Biochemist: What are we starting from? The target is a phosphopantetheine-binding protein from Roseobacter: MNHAHPAERSSDHLVDTAVARVCASVGLAPVKSNDTSLADHGLPSLQMAHLVLTLEELIGAEFTEDELALAHWRSPARIKAMLAQRMPPAALSDPHEENDPKGF

The binder is this nanobody: EVQLVESGGGLVQPGGSLRLSCTTSTSISSSKLMGWYRQAPGKQRELVASILRGGRKMYADSMKGRFTISRDNARNTVFLEMNNLTTEDTAVYYCNAQLRSSPEGKNHYWGQGTQVTVSS

The predicted pose of the binder on its target:
Amino acid sequence: MNHAHPAERSSDHLVDTAVARVCASVGLAPVKSNDTSLADHGLPSLQMAHLVLTLEELIGAEFTEDELALAHWRSPARIKAMLAQRMPPAALSDPHEENDPKGF
Amino acid sequence: EVQLVESGGGLVQPGGSLRLSCTTSTSISSSKLMGWYRQAPGKQRELVASILRGGRKMYADSMKGRFTISRDNARNTVFLEMNNLTTEDTAVYYCNAQLRSSPEGKNHYWGQGTQVTVSS
């Protein structure tokens, strides 16, 4: 149940959704804390590009090459902080469903 | 079925260069991701470089400046140019692709791998 809090950004739940989706795809438990290192949680480096692509689909925009530096992707908190610098608070937070309607 | 075939591996001296190629059986112009990964014996497979939709490139920190990923859509080929190689770069290098459509759970494809050995 989402609440409208001044400290929460609409984009924060998109990060949580992307991280959860990628973790589930490799059989990992959900991340519990924004400060959790994704590598320490068990998400291998081979999944980082998949995480980037998943989040791009959810936000409807592409990251720049500077934003693709792996330091930004070490934890949900780091990803959320990076997004805050490019998206204003209360930006549209309509997560798309997975891009699977073409099923052919 | 989509097939990825790597080539260009081999034996090279430290400080040397190699160019790896990965040819796909389908168009790569609409792919979400084409990438190179590597695995040394006894180690986990790790990212080397990826080229994402829109042409944006992602490199592991230790590869930046030495390795260049590129693609030739007309030939359905992704390249990895590797310069200033060291013995730490010795590994099997794998090509990987993620396609835009993945309704049945098979949206990642791997090549067979090509061996790169850096030895004096």
């Amino acid at each position: 149940m989402n609440h409208a809090h001044p400290a929460e950004r609409s984009s924060d739940h998109l990060v949580d959704t992307a991280v959860a989706r990628v973790c589930a795809s490799v059989g990992l438990a959900p991340v519990k804390s924004n400060d959790t290192s994704l590598a320490d949680h068990g998400l291998p480096s081979l999944q980082m590009a998949h995480l980037v692509l998943t989040l791009e689909e959810l936000i409807g925009a592409e990251f720049t090459e500077d934003e693709l530096a792996l330091a930004h992707w070490r934890s949900p908190a780091r990803i959320k902080a990076m997004l805050a610098q490019r998206m204003p608070p209360a930006a549209l937070s309509d997560p798309h469903e997975e891009n699977d309607p073409k099923g052919f | 079925e989509v097939q990825l075939v790597e080539s260009g591996g081999g034996l090279v001296q430290p400080g040397g260069s190699l160019r790896l190629s990965c040819t796909t059986s389908t168009s790569i112009s609409s792919s979400k991701l084409m990438g190179w990964y590597r695995q040394a014996p006894g180690k986990q497979r790790e990212l080397v470089a990826s080229i994402l939709r829109g042409g944006r490139k992602m490199y592991a920190d230790s590869m930046k400046g030495r390795f260049t990923i590129s693609r030739d859509n007309a030939r359905n080929t992704v390249f990895l140019e590797m310069n200033n190689l060291t013995t730490e770069d010795t590994a099997v290098y794998y090509c990987n692709a993620q396609l835009r459509s993945s309704p049945e759970g098979k949206n990642h494809y791997w090549g067979q791998g090509t061996q790169v050995t850096v030895s004096s």

Structural biologist: Every structure and binding outcome here is predicted, not measured. Numbering runs sequentially along each chain. The binder's Leu33 in CDR1, and Leu52 and Met58 in CDR2, cover a hydrophobic target patch including Ala49, Val52 and Leu53. Its Lys32, Arg53 and Arg56 form salt bridges with target glutamates.

Biochemist: True or false: Arg53Ala, Arg56Lys and Glu104Tyr together weaken predicted binding.

Structural biologist: True, predicted binding is far weaker. Both CDR2 arginines originally pair with target Glu56 and Glu62, while CDR3's Glu104 has no stable partner. Losing positive charge may hurt, but the design cannot be placed reliably, so the cause is uncertain.

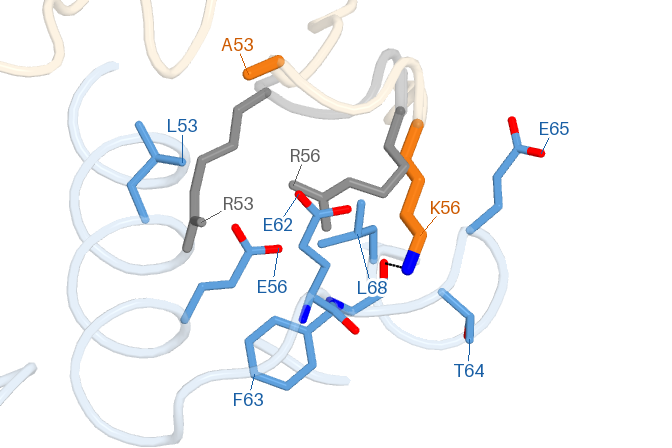
Arg56Lys and Arg53Ala, with old side chains gray, new ones orange, and target residues, including Glu56 and Glu62, blue. Each close-up shows one of several predicted models, with close polar atoms joined by dashes; only those that persist from model to model count as bonds in the text.

Biochemist: Is binding gained or reduced with Ser50Ala and Arg56Asn?

Structural biologist: Reduced, in the prediction. CDR2's Ser50 only grazes target Ala49, whereas Arg56 makes salt bridges and hydrogen-bonds to target Phe63's backbone. Short, neutral asparagine probably cannot substitute, though no dependable pose emerges.

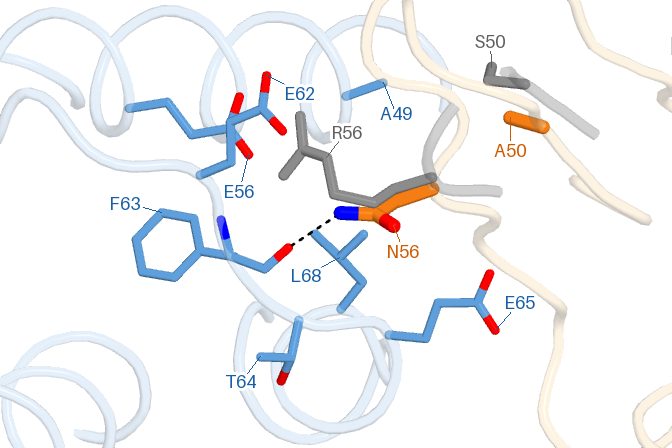
Arg56Asn and Ser50Ala beside target Ala49, Glu56 and Glu62.

Biochemist: Were the binder to carry Leu52Phe, how would it fare?

Structural biologist: Likely better, and it becomes the baseline. The leucine touches target Val52 and Leu53; the ring touches target Ala49, Val52 and Leu68, and binder Gln98 picks up target Leu53. Broader hydrophobic coverage seems to outweigh binder Arg53 losing its bridge to target Glu56.

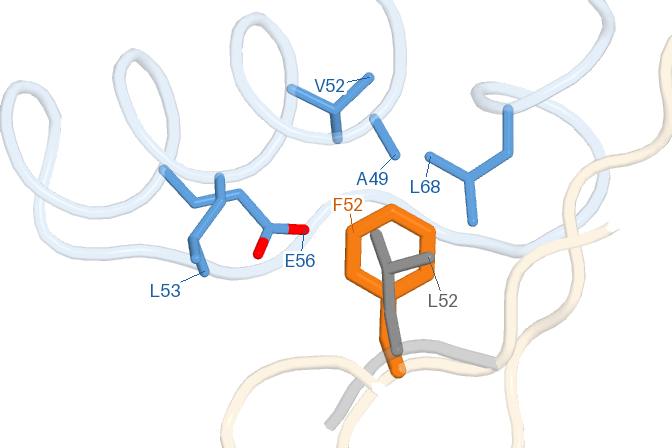
Leu52Phe near target Ala49, Val52 and Leu68, with the old binder overlaid on the new pose.

Biochemist: What do Lys32Leu, Met58Ile and Tyr59Trp do to affinity?

Structural biologist: They sharply reduce predicted affinity. Leucine cannot keep Lys32's salt bridge to target Glu57, and branched isoleucine may fit poorly where Met58 meets target Ala49, Val52 and Leu70. CDR2's Tyr59 only brushes that leucine. Without a trustworthy pose, blame stays unassigned.

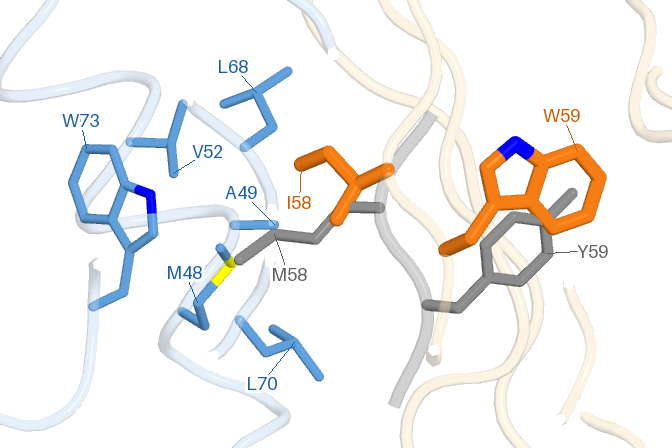
Met58Ile and Tyr59Trp beside target Ala49, Val52 and Leu70.

Biochemist: Verdict on Met58Leu with His108Asn?

Structural biologist: Detrimental, as modelled. Leu58 contacts target Leu68 and Leu70 but gives up Ala49 and Val52, suggesting methionine spans the patch better. CDR3's position 108 also loses a faint contact with target His50, so either change could matter.

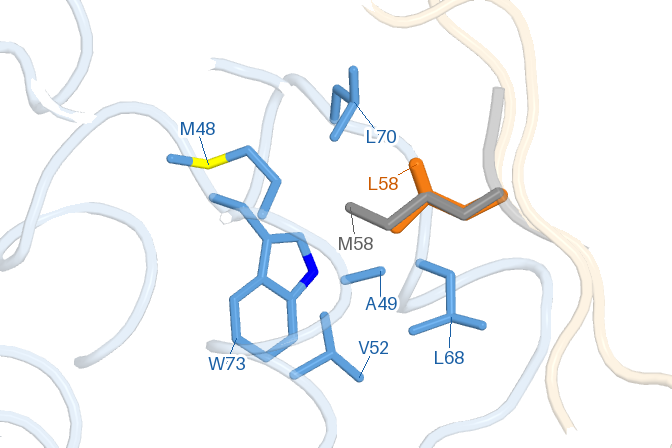
Met58Leu among target Ala49, Val52, Leu68 and Leu70.

Biochemist: Would Met58Phe alone be expected to bind less well than the baseline?

Structural biologist: Yes, much weaker binding is predicted. The ring reaches target Met48, Ala49, Leu68 and Leu70 but misses Val52, and binder Phe52 loses target Ala49. A rigid ring may disturb packing that flexible methionine accommodates.

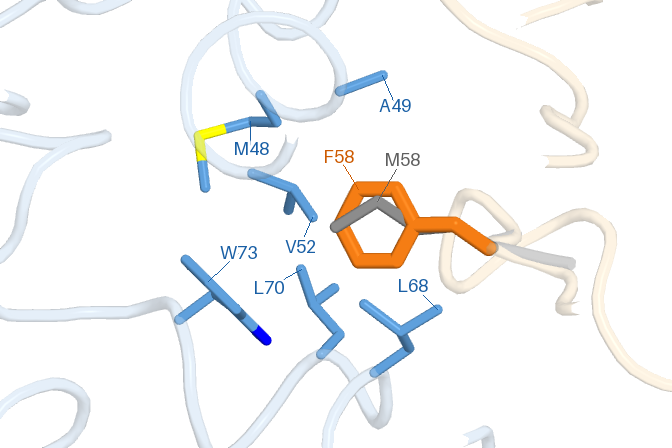
Met58Phe among target Met48, Ala49, Leu68 and Leu70.

Biochemist: True or false: Ser50Gly, Lys57Tyr and Gln98Met are expected to make a weaker binder.

Structural biologist: True, by a large predicted margin. In CDR3, Met98 rests against target His50 and Leu53 without glutamine's hydrogen bond to the histidine. Tyr57 leans on target Glu65, Gly50 has no lasting contact, and binder Met58 loses target Val52. These shifts don't clearly explain so large a drop.

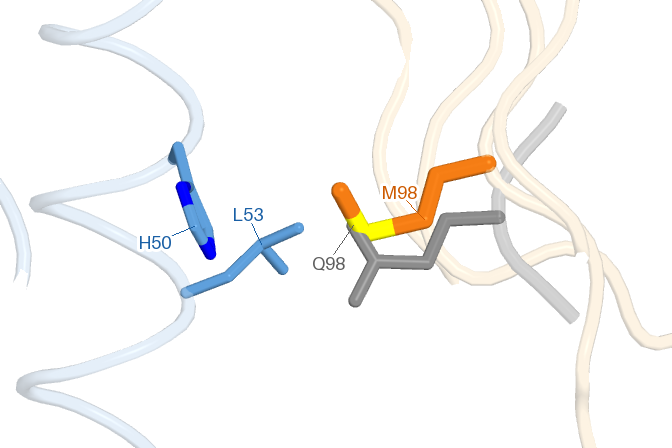
Gln98Met beside target His50 and Leu53.

Biochemist: Is binding gained or reduced with Leu33Ile and Arg56Gly?

Structural biologist: Computed binding is reduced. Ile33 adds contact with target Leu53, but glycine forfeits Arg56's bonds to target Glu56, Glu62 and Phe63, plausibly the greater effect. Binder Phe52 and Met58 also slip off target Ala49.

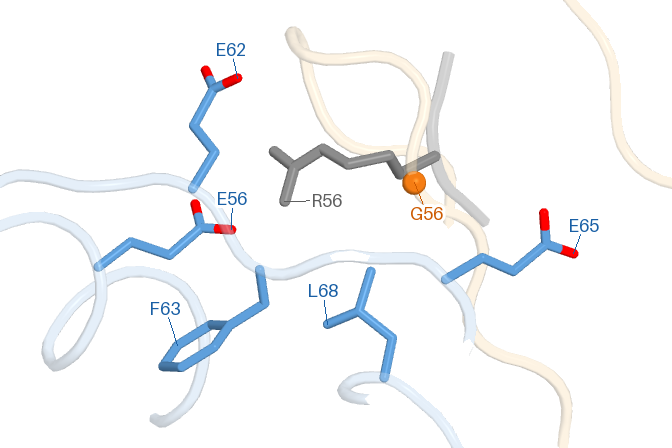
Arg56Gly beside target Glu56, Glu62 and Phe63.

Biochemist: With Lys57Arg and Pro103Leu, how would the binder fare?

Structural biologist: Likely better than the baseline, so both carry forward. CDR2's Lys57 hardly reaches target Glu65, whereas arginine lies against it and forms a salt bridge. Binder Phe52 adds target Leu53. CDR3's Leu103 merely skims target Arg21, making arginine the likelier contributor, though it isn't isolated.

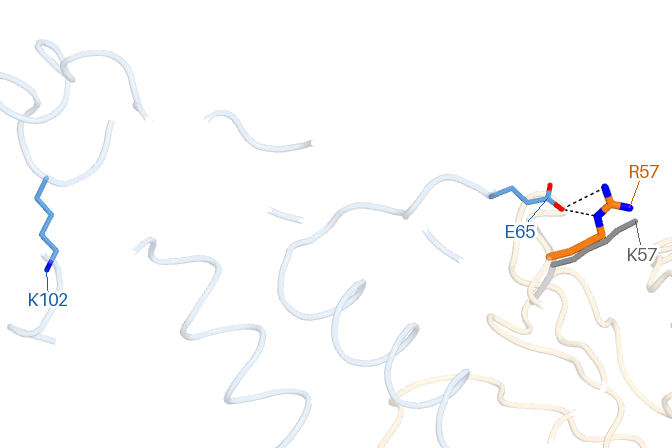
Lys57Arg with target Glu65 and Lys102.

Biochemist: What do Arg57Glu and Leu103His do to affinity?

Structural biologist: They are expected to reduce it greatly. Glu57 makes a backbone hydrogen bond to target Glu65, but replaces the salt bridge with neighbouring negative charges, which presumably repel. His103 finds no consistent partner.

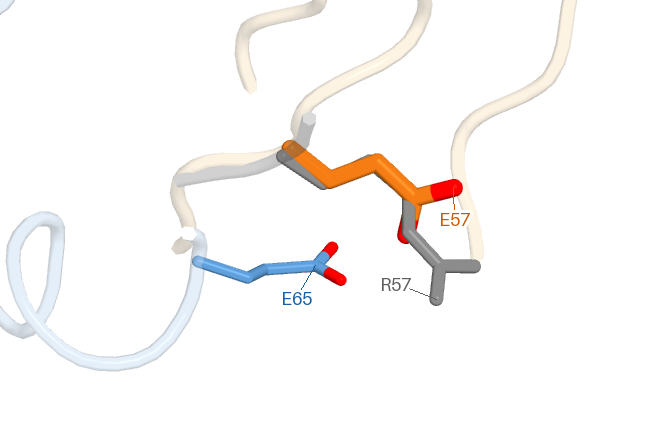
Arg57Glu beside target Glu65.

Biochemist: Verdict on Leu103Tyr, Lys106Tyr and His108Asp?

Structural biologist: Beneficial in the prediction, and these CDR3 changes join the baseline. Unlike the histidine, Asp108 settles against target Leu46 and His50, hydrogen-bonding to the latter. Binder Tyr37 and Trp110 gain packing, while Phe52 and Gln98 lose some. Neither new tyrosine holds a contact here, so aspartate may be responsible.

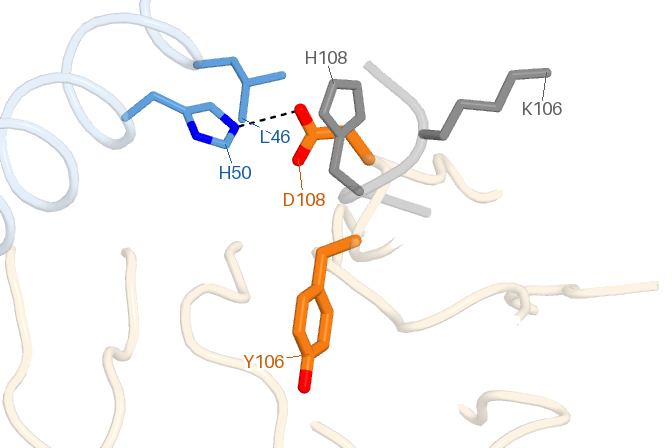
His108Asp and Lys106Tyr with target Leu46 and His50.

Biochemist: Would a design with Arg56Lys and Arg57Glu be expected to bind less well than the baseline?

Structural biologist: Yes, weaker binding is predicted. Lys56 keeps the bridge to target Glu62 but loses the bonds to Glu56 and Phe63. Binder Glu57 again trades attraction to target Glu65 for like charges, a plausible cause.

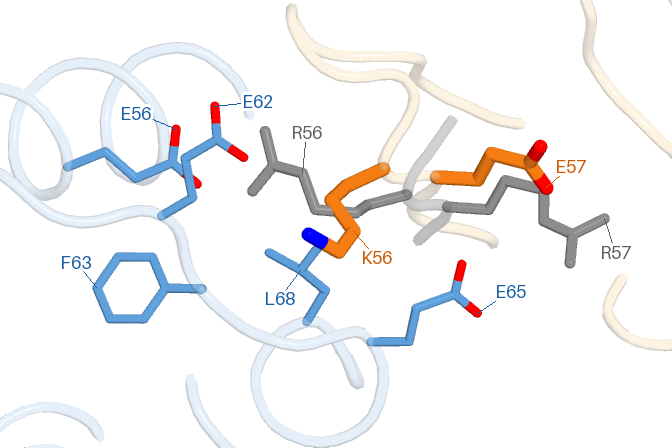
Arg56Lys and Arg57Glu beside target Glu56, Glu62 and Glu65.

Biochemist: True or false: Ser50Ala, Arg56Leu and Asp108Asn weaken computed binding.

Structural biologist: True, modelled binding falls steeply. Leucine cannot pair with target Glu56 and Glu62 as arginine does, and asparagine removes the charge beside target His50. The design has no reliable placement, so these explanations are tentative.

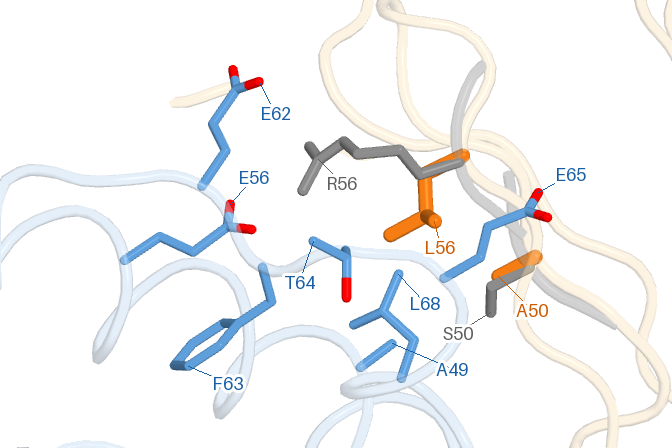
Arg56Leu and Ser50Ala overlaid on the earlier pose, near target Ala49, Glu56 and Glu62.

Biochemist: Is binding gained or reduced with Leu33Ala and Gln98Ile?

Structural biologist: Gained, by prediction, giving a new baseline. Ile98 takes over target Ala49, His50 and Leu53 from Leu33, where glutamine offers only glancing contact. Binder Phe52 regains target Ala49, and Met58 adds target Met48. The small Ala33 may make room for isoleucine, so the changes could work as a pair.

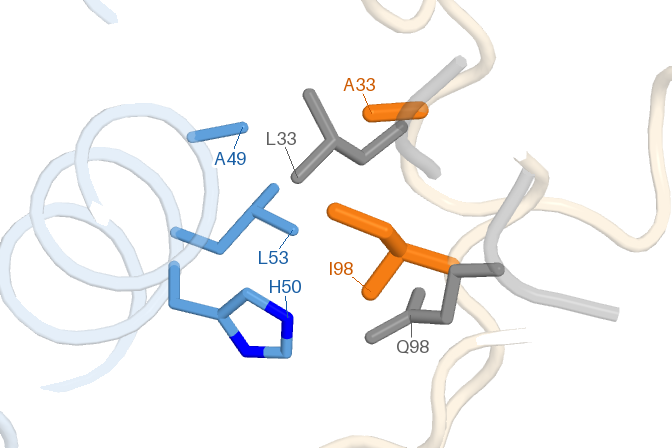
Gln98Ile and Leu33Ala beside target Ala49, His50 and Leu53.

Biochemist: Were it to carry Arg53Val, Arg57Lys and Ile98Phe, how would it fare?

Structural biologist: Likely worse than the baseline. Phe98 misses target Ala49, Lys57 holds target Glu65 only through a backbone hydrogen bond, and binder Arg100 loses its bridge to target Glu57. Binder position 53 stays marginal. Lost packing and charge pairing could both contribute.

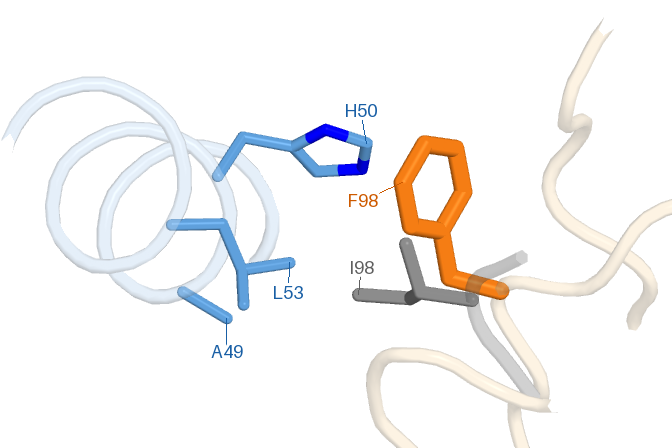
Ile98Phe beside target Ala49, His50 and Leu53.

Biochemist: What does Arg56Lys alone do to affinity?

Structural biologist: It leaves predicted affinity about the same, and the baseline keeps arginine. Lysine gives up target Glu56 and Phe63 but still bridges to Glu62, lying along Thr64, Glu65 and Leu68. A positive charge apparently suffices, which points to the accompanying changes in the earlier Lys56 designs.

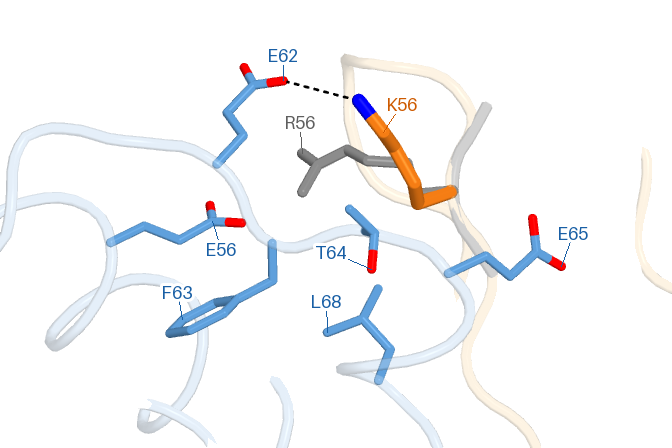
Arg56Lys among target Glu56, Glu62, Thr64 and Glu65.

Biochemist: Verdict on Arg100Lys with Tyr106Phe?

Structural biologist: Neutral, as computed, so neither is kept. Lys100 preserves CDR3's salt bridge to target Glu57. Tyr106 by now hydrogen-bonds to that glutamate and to target Leu53's backbone; phenylalanine loses both bonds but rests on target Leu53 and Thr54, perhaps compensating.

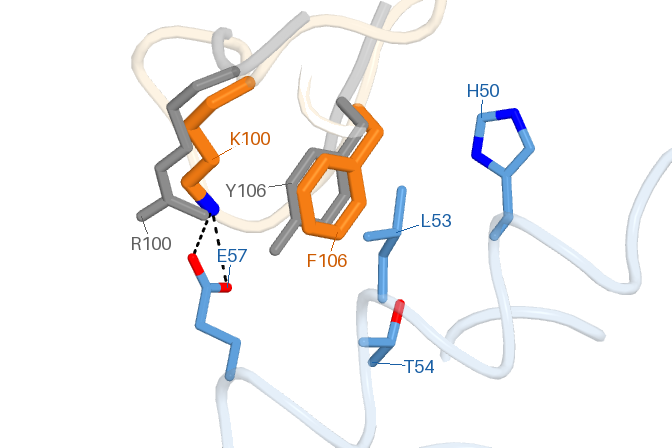
Tyr106Phe and Arg100Lys beside target Leu53, Thr54 and Glu57.

Biochemist: Which design comes out best overall?

Structural biologist: The one carrying Leu33Ala, Leu52Phe, Lys57Arg, Gln98Ile, Pro103Tyr, Lys106Tyr and His108Asp. It has a confidently modelled interface and is predicted to bind far better than the start: EVQLVESGGGLVQPGGSLRLSCTTSTSISSSKAMGWYRQAPGKQRELVASIFRGGRRMYADSMKGRFTISRDNARNTVFLEMNNLTTEDTAVYYCNAILRSSYEGYNDYWGQGTQVTVSS

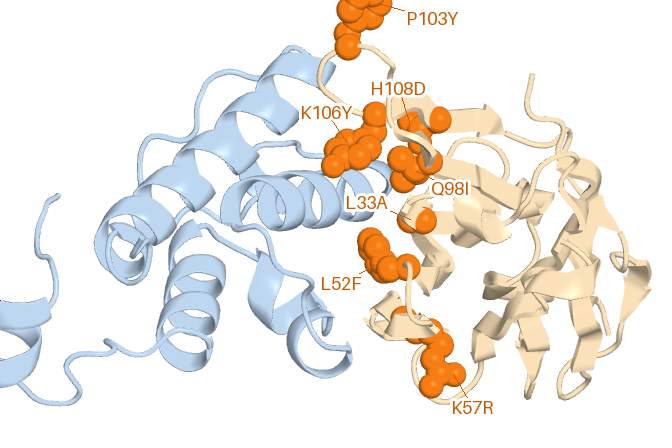
The final complex, with the target pale blue, the binder pale orange and side chains differing from the start as orange spheres.

Biochemist: So what does this target want from a binder?

Structural biologist: The predictions favor a fitted hydrophobic centre with charged edges. Binder Phe52, Met58 and Ile98, the last paired with a small Ala33, cover the target surface around Ala49, Val52, Leu53, Leu68 and Leu70. Around that, they favor arginine or lysine at binder positions 56 and 100, facing target Glu62 and Glu57 respectively, and arginine at 57, facing target Glu65. Binder Asp108 hydrogen-bonds to target His50, and an aromatic ring at 106 covers target Leu53.

They disfavor phenylalanine at binder position 58. Less certainly, because those changes come in groups, they also disfavor branched side chains there, uncharged ones at 56 and a negative charge at 57.